# Sixteen Residues on a Helical Target: Worked Problems in Nanobody Design

## The starting design

The target is a plasmid mobilization protein from Ruminococcus, possibly only one domain of it. The binder is a nanobody, a single antibody domain that usually meets its target through three loops, CDR1, CDR2 and CDR3. Residues in both chains are numbered sequentially along the sequences shown, not by an antibody scheme.

Target sequence: MRADYDLKNKKTSITMTDEDYSIIERKARLKGMKISPYMVDCAVHNDDKLTPEIKAKIQTIINEACSIVSQYDRAAAEYIHEEGKKIWSW

Starting binder sequence: QVQLVESGGGLVQAGGSLRLSCAASGFTSNIFQDHWYRQAPGKEREWVAAINGPWGSTHYADSVKGRFTISRDNAKNTVYLQMNSLKPEDTAVYYCNVIVRVSKGTFKSYWGQGTQVTVSS

Predicted complex (target, then binder):
Amino acid sequence: MRADYDLKNKKTSITMTDEDYSIIERKARLKGMKISPYMVDCAVHNDDKLTPEIKAKIQTIINEACSIVSQYDRAAAEYIHEEGKKIWSW
Amino acid sequence: QVQLVESGGGLVQAGGSLRLSCAASGFTSNIFQDHWYRQAPGKEREWVAAINGPWGSTHYADSVKGRFTISRDNAKNTVYLQMNSLKPEDTAVYYCNVIVRVSKGTFKSYWGQGTQVTVSS
């Protein structure tokens, strides 16, 4: 029905380090994908990531919240800080 | 008025090290974030590293992880970028960027003039 324009008819060979292969293979497996389709998906959609500039704005909000909360509950401020810095992994 | 002055750039051979400094004058106690960016000729500006001023957490672009270290000396109001194992690909003008809390809920971004780093093979 629609198979012809979905045809995977381009092939290329890619050389990488053992370390890079292990990282890519693990990430692909976590998403339930084979390595090749995973790499294609990442390359096609790479521009969807949050920019560092946006992450910096979010970090500013988190810093202000931590500053305020620390006046009442230092452990809560440390929790907000530790969870908040995870945005840099997004 | 807050001014940022970068220093420490120069010419170095691949595998070498440099330490960049960004000194703030016009002192403020409310610096929230320090960043380093770089721009190579013909390329878009690239984020390199960040340090969260109140808590000291650090973050790096993948291209520099394990080689570069950002740090801050609060007494000197200065942020540093220690660059080790330099590669020709690190050649760029390096800019510091500081985000300051100027009043409750209001933040301002300041940029330095840039310092040239050139890594020869």

Every structure and every verdict below is computed, coming from a prediction model's view of the interface and not from a laboratory measurement.

The model does not settle on a dependable placement for the starting design, so no contact can yet be credited to any of its residues. It is the first incumbent. Each problem changes the current incumbent, and a replacement is carried forward only if the prediction improves.

## CDR3 and CDR2, one position at a time

Problem: Lys104 lies in CDR3 of the binder. Lys104 to Tyr exchanges a long, positively charged side chain for an aromatic one with a hydroxyl. True or false: this replacement strengthens binding to the target.

Solution: False; predicted binding is essentially unchanged, and the incumbent stays. Neither Lys104 nor Tyr104 is placed reliably, so there are no contacts with which to explain the tie.

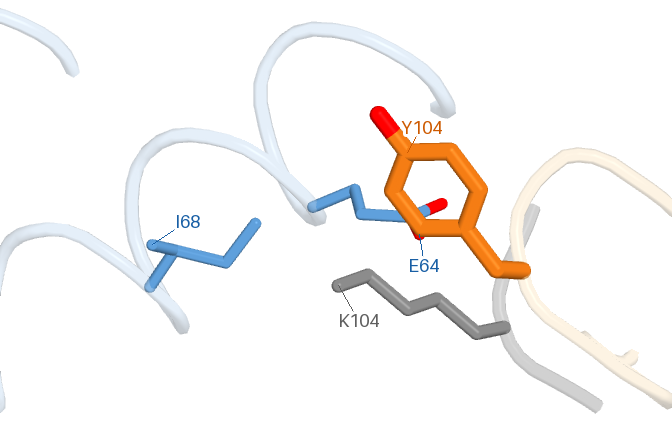
Close-up of Lys104 to Tyr, with the old side chain gray, the new one orange, and the target's Glu64 and Ile68 blue. Only one of the repeated predictions is pictured each time, with dashes for its possible hydrogen bonds; some don't hold up in repeat predictions, and the text doesn't count them.

Problem: Asn52 is in CDR2. Asn52 to Gln keeps the amide group but adds one carbon to the side chain. Does it undermine what the incumbent already does well against the target?

Solution: Yes, it is predicted to undermine it, and the incumbent stays. The two side chains share their chemistry and differ in length, so length may matter here. That is only an inference, since the model fixes neither version against the target.

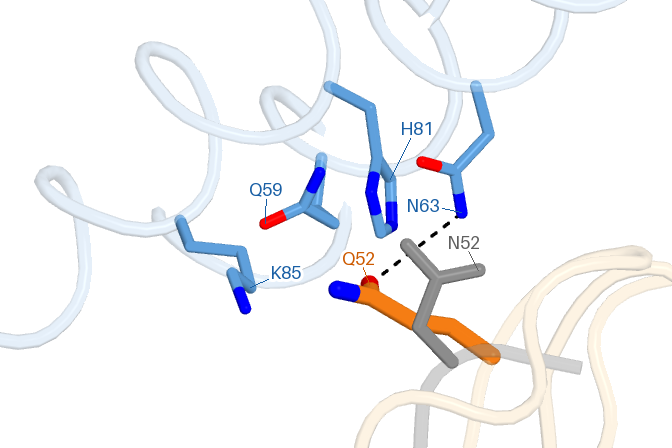
Close-up of Asn52 to Gln, with the target's Gln59, Asn63, His81 and Lys85 drawn.

Problem: Ser57, also in CDR2, is small and polar. Ser57 to Ile makes it bulkier and greasy. With this replacement, is binding to the target tightened or loosened?

Solution: Loosened, by the model's reckoning, so Ser57 remains. The loss of a polar group might contribute, but with no trustworthy pose before or after, the contacts cannot confirm it.

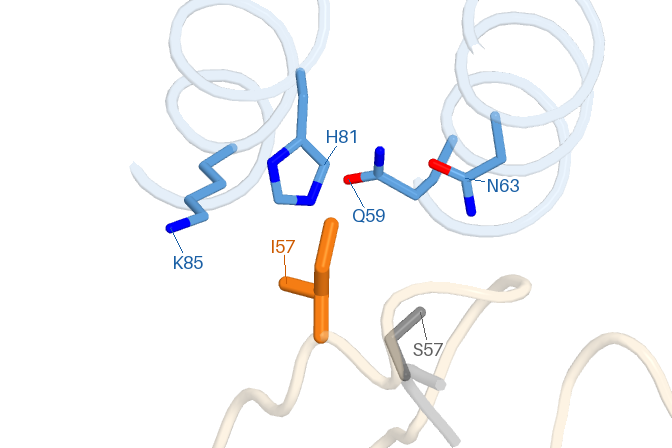
Close-up of Ser57 to Ile, with the target's Gln59, Asn63, His81 and Lys85 drawn.

## CDR1, CDR2 and CDR3 in combination

Problem: Three replacements arrive together: Phe32 to Tyr in CDR1, and Ser57 to Thr and His59 to Trp in CDR2. The first adds a hydroxyl, the second a methyl group, and the third a much larger aromatic ring. Is this a neutral change as far as binding goes?

Solution: No, it is predicted to be detrimental, and the incumbent stays. None of the three positions has a reliable contact in either design, so the loss cannot be assigned to any one of them.

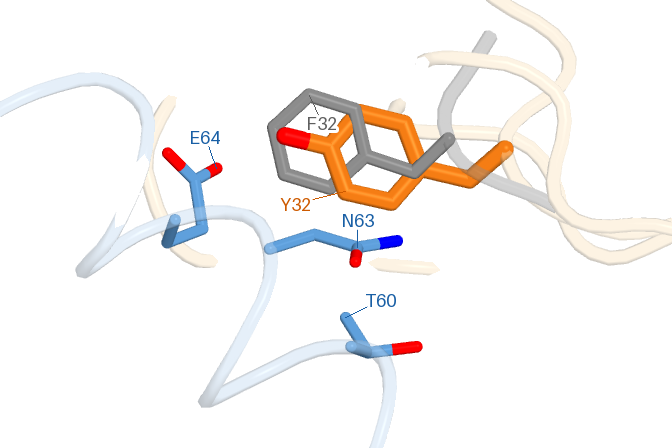
Close-up of Phe32 to Tyr, with the target's Thr60, Asn63 and Glu64 drawn.

Problem: His59 to Lys in CDR2 is joined by Gly105 to Arg and Phe107 to Gln in CDR3. The set adds two positively charged side chains and turns an aromatic residue into a polar one. True or false: it strengthens binding to the target.

Solution: False; predicted binding gets weaker, and all three replacements are dropped. The interface remains unresolved, so the blame cannot be divided, and Gln107 has not been judged on its own.

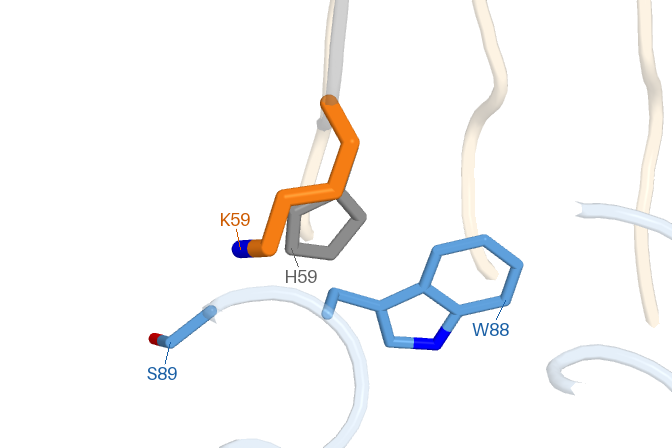
Close-up of His59 to Lys, with the old binder laid onto the new pose and the target's Trp88 and Ser89 drawn.

Problem: Trp55 is a large aromatic residue in CDR2. Trp55 to His leaves a smaller, more polar ring. Does this undermine what the incumbent already does well?

Solution: Yes, by prediction it does, and Trp55 stays. As the only replacement, it carries the loss alone. Less nonpolar surface is a plausible reason, though no dependable contact is available to test it.

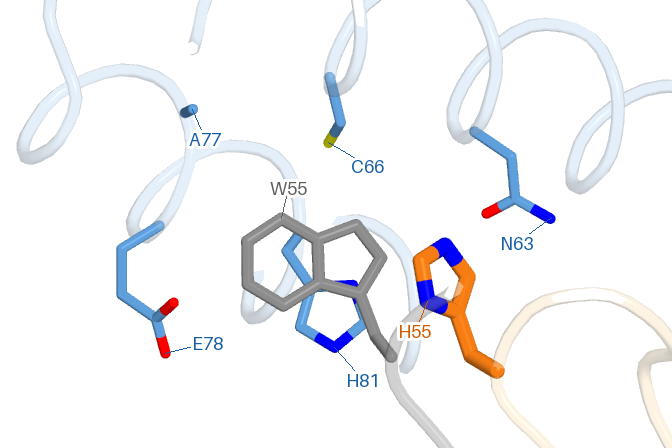
Close-up of Trp55 to His, with the target's Asn63, Cys66, Ala77, Glu78 and His81 drawn.

Problem: Phe32 to Tyr in CDR1 returns, now with Pro54 to Phe in CDR2 and Gly105 to Ser in CDR3. A rigid proline becomes a large aromatic residue, and a glycine gains a small polar side chain. Is binding tightened or loosened?

Solution: Loosened, the model suggests, so the incumbent is kept. No side chain in the set is confidently located, and the contacts do not say which replacement costs the most.

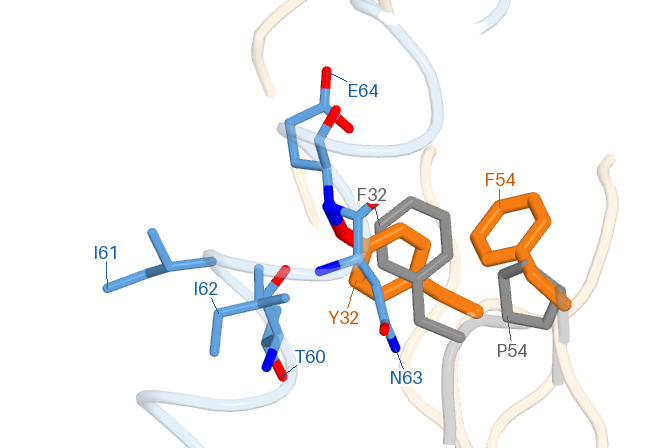
Close-up of Phe32 to Tyr and Pro54 to Phe, with the target's Thr60, Ile61, Ile62, Asn63 and Glu64 drawn.

## CDR2 position 57 and CDR3 position 105

Problem: Ser57 to Phe puts a large aromatic side chain at this CDR2 position. Is it a neutral change as far as binding goes?

Solution: Yes, it is predicted to be neutral, and the incumbent keeps Ser57. Ile57 did worse at the same place, so being nonpolar does not by itself settle the result here. The model offers no firm contacts to explain the difference.

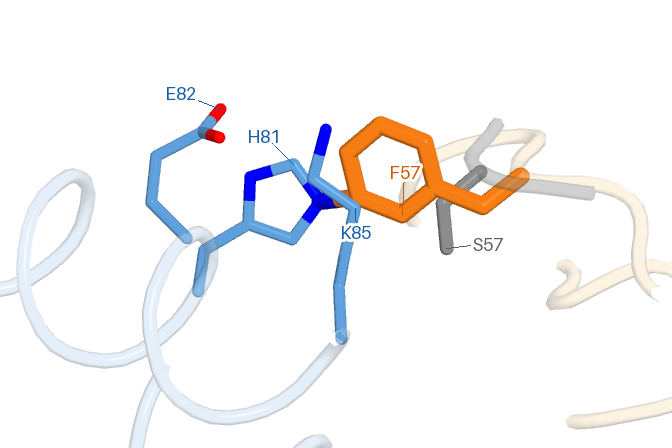
Close-up of Ser57 to Phe, with the target's His81, Glu82 and Lys85 drawn.

Problem: Phe32 to Tyr in CDR1 is combined with Ser57 to Arg in CDR2 and Arg101 to Tyr in CDR3. One positive charge appears at position 57 as another disappears from position 101. True or false: the set strengthens binding.

Solution: False; the prediction is weaker binding, and nothing is carried forward. The pose is still uncertain on both sides of the comparison, so the effects of the three cannot be separated.

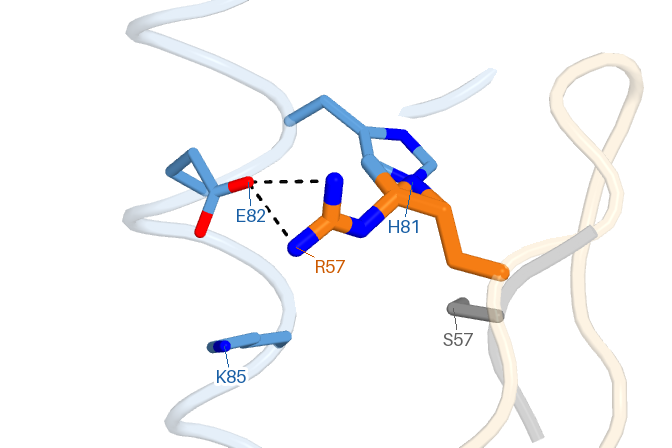
Close-up of Ser57 to Arg, with the target's His81, Glu82 and Lys85 drawn.

Problem: Gly105 sits in CDR3 and has no side chain. Gly105 to Ala adds a single methyl group. Does so small a replacement undermine the incumbent?

Solution: Yes, predicted binding suffers, and Gly105 stays. Glycine gives a loop more freedom than alanine does, which may be the reason. No reliable target contact is seen at either residue.

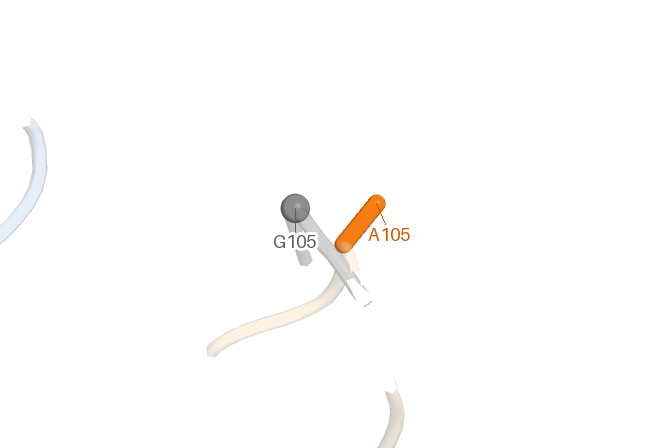
Close-up of Gly105 to Ala, with the old binder laid onto the new pose and no target residue near enough to be drawn.

## CDR2 and CDR3 against His81, Lys85 and Glu64

Problem: Ser57 to Asp in CDR2 introduces a negative charge, while Phe107 to Gln in CDR3 replaces an aromatic ring with a polar amide. With both in place, is binding tightened or loosened?

Solution: Tightened, and by a large margin in the prediction; this pair becomes the new incumbent. The old residues had no dependable contacts. Now the binder's Asp57 hydrogen-bonds to the target's His81 and lies against Lys85, while Gln107 rests on Thr60 and hydrogen-bonds to Glu64. A negative side chain plausibly suits the positive charge of Lys85. The two replacements came together, so neither earns the credit alone.

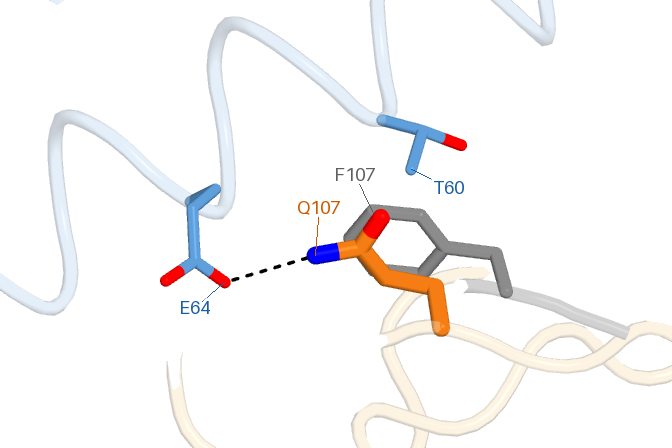
Close-up of Phe107 to Gln, with the target's Thr60 and Glu64 drawn.

## CDR1 against Ala56, Thr60 and Asn63

Problem: Starting from the new incumbent, Ile31 to Asn and Gln33 to Ile in CDR1 are combined with Val100 to Ile in CDR3. Position 31 becomes polar, position 33 becomes nonpolar, and position 100 gains one carbon. Is this a neutral change?

Solution: No, it is predicted to be beneficial, and all three are carried forward. Ile31 had no steady contact; Asn31 hydrogen-bonds to Asn63 and to the backbone of Thr60, and touches both residues. Gln33 had hydrogen bonds to Thr60 and the backbone of Ala56, while Ile33 instead packs against Ala56, Gln59 and Thr60. Position 100 has no steady contact either way.

Elsewhere, Ala50 gains contact with Trp88, Arg101 with Thr60 and Gln107 with Lys57, while Phe32 loses its contacts with Asn63 and Glu64, including a backbone hydrogen bond to Asn63. A polar Asn31 beside polar target residues is a reasonable part of the explanation, but the set does not isolate it.

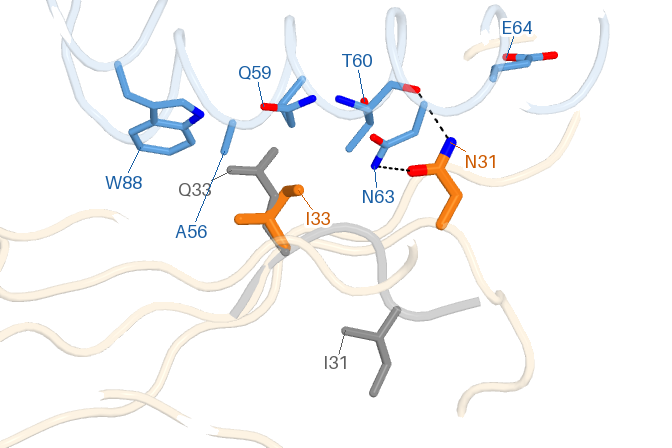
Close-up of Gln33 to Ile and Ile31 to Asn, with the old binder laid onto the new pose and the target's Ala56, Gln59, Thr60, Asn63, Glu64 and Trp88 drawn.

Problem: Two CDR2 replacements are made together, Asn52 to Ser and His59 to Phe. The first shortens a polar side chain; the second exchanges a polar ring for a nonpolar one. True or false: they strengthen binding.

Solution: False; predicted binding becomes far weaker, and the incumbent stays. Asn52 touched Gln59 and hydrogen-bonded to Asn63; Ser52 keeps only the hydrogen bond. His59 both packed against Trp88 and hydrogen-bonded to it; Phe59 packs against Trp88 and Lys85 but has no such bond. Trp55 also loses contact with Glu78, although Asp57 gains a salt bridge with Lys85. The lost polar contacts may contribute, but they do not obviously account for so large a drop.

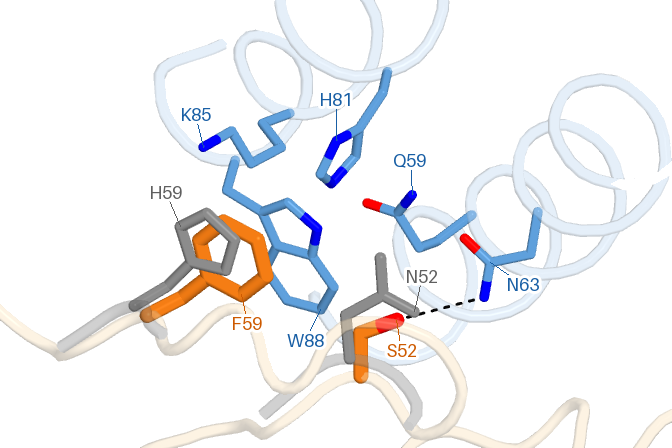
Close-up of His59 to Phe and Asn52 to Ser, with the target's Gln59, Asn63, His81, Lys85 and Trp88 drawn.

Problem: In CDR1, Asn31 to Arg brings length and positive charge, and Ile33 to Val trims a nonpolar side chain. Do they undermine what the incumbent already does well?

Solution: Yes, severely, according to the prediction, and both are dropped. The incumbent's Asn31 bonds to Asn63 and the backbone of Thr60, and its Ile33 packs against Ala56, Gln59 and Thr60. With Arg31 and Val33, the model no longer commits to a placement. Exchanging a compact polar residue for a bulky charged one may be disruptive, but the pair leaves the cause open.

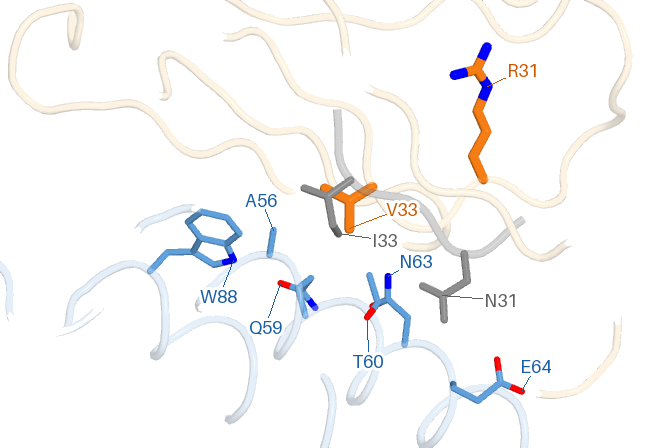
Close-up of Ile33 to Val and Asn31 to Arg, with the target's Ala56, Gln59, Thr60, Asn63, Glu64 and Trp88 drawn.

## CDR1 position 35, and CDR2 with CDR3

Problem: His35, in CDR1, packs against the target's Trp88. His35 to Leu substitutes a nonpolar, non-aromatic side chain. Is binding tightened or loosened?

Solution: Tightened, by prediction, and Leu35 joins the incumbent. It gives up the contact with Trp88 and packs against Ala56 instead. Ile99 gains contact with Lys57, while Asp57 no longer packs on His81. Leucine beside alanine is a sensible nonpolar match, and as the only replacement, Leu35 can be credited with the gain.

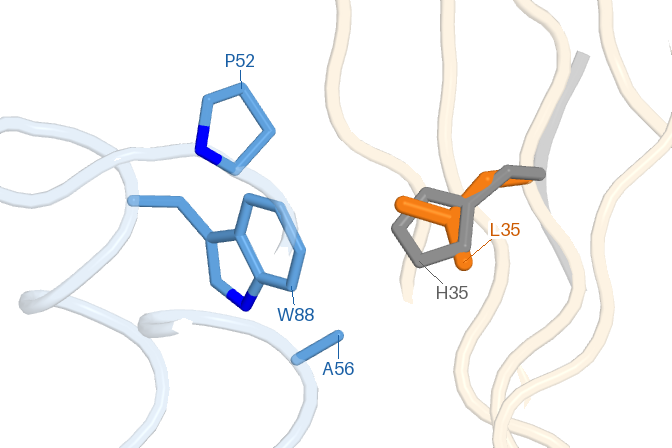
Close-up of His35 to Leu, with the target's Pro52, Ala56 and Trp88 drawn.

Problem: His59 to Asn in CDR2 is paired with Arg101 to Asp in CDR3. The second reverses a charge: Arg101 forms a salt bridge with the target's Glu64 and also touches Thr60 and Ile61. Is the pair neutral as far as binding goes?

Solution: Yes, neutral in the prediction, so the incumbent stays. Asn59 still packs against Trp88, as His59 did. Asp101, however, loses the salt bridge and sits near Glu64 with the same charge, which would ordinarily be expected to cost something. Asp57 regains contact with His81 and Ile99 reaches Ala56, but Ile99 leaves Glu53 and Gln107 loses a hydrogen bond to the backbone of Lys57. These mixed changes do not clearly explain the tie.

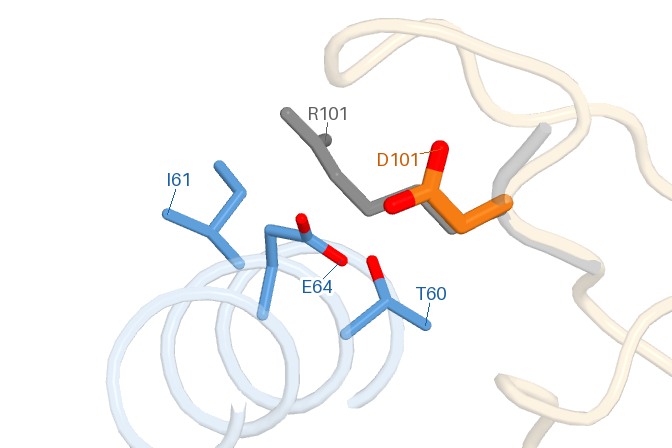
Close-up of Arg101 to Asp, with the target's Thr60, Ile61 and Glu64 drawn.

## The final complex

The last incumbent is the best design overall. It carries Asn31, Ile33, Leu35, Asp57, Ile100 and Gln107, and is predicted to bind far better than the start, through an interface modelled with moderate confidence.

Final binder sequence: QVQLVESGGGLVQAGGSLRLSCAASGFTSNNFIDLWYRQAPGKEREWVAAINGPWGDTHYADSVKGRFTISRDNAKNTVYLQMNSLKPEDTAVYYCNVIIRVSKGTQKSYWGQGTQVTVSS

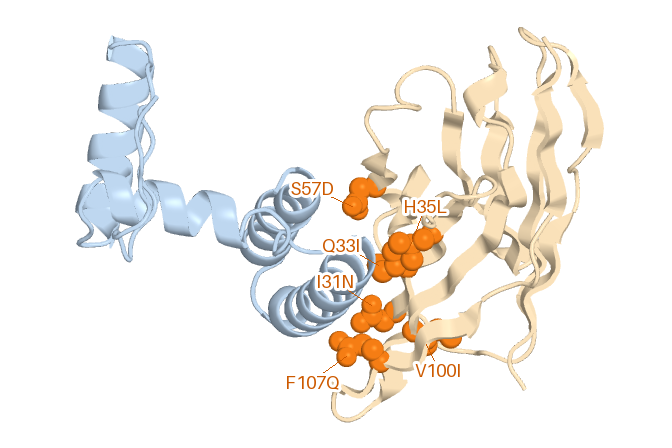
The whole final complex, with the target pale blue, the binder pale orange, and the side chains that differ from the start shown as orange spheres.

## What this target wants from a binder

The predicted interface lies on the target's helices, and all three loops take part. In CDR1, the predictions favor a compact polar residue at 31, near Thr60 and Asn63, and nonpolar residues at 33 and 35, near Ala56. The evidence is cleanest for Leu35, which was tried alone; Asn31 and Ile33 improved the design only as part of a set.

In CDR2, Asn52 is worth keeping: a longer Gln did worse, and a shorter Ser was in a pair that did far worse. Trp55 packs against Cys66, Glu78 and His81, and its replacement by His was predicted to hurt. Asp57 faces His81 and Lys85, where a negative charge makes sense, but its benefit was seen only alongside Gln107. Position 59 lies against Trp88. His serves there, Asn was tolerated in a pair, and Lys, Trp and Phe appeared only in sets that lost.

In CDR3, Gln107 reaches Lys57 and Thr60, yet it also appeared in a losing set, so its value may depend on its partners. Gly105 is best left alone, since even Ala was predicted to hurt. Arg101 pairs well with Glu64 on paper, but the tie with Asp101 warns against calling that salt bridge essential.

The predictions therefore advise against bulk or positive charge at 31, side chains at 105, and a smaller ring at 55. Where replacements came together, the safest next step is to test them one by one.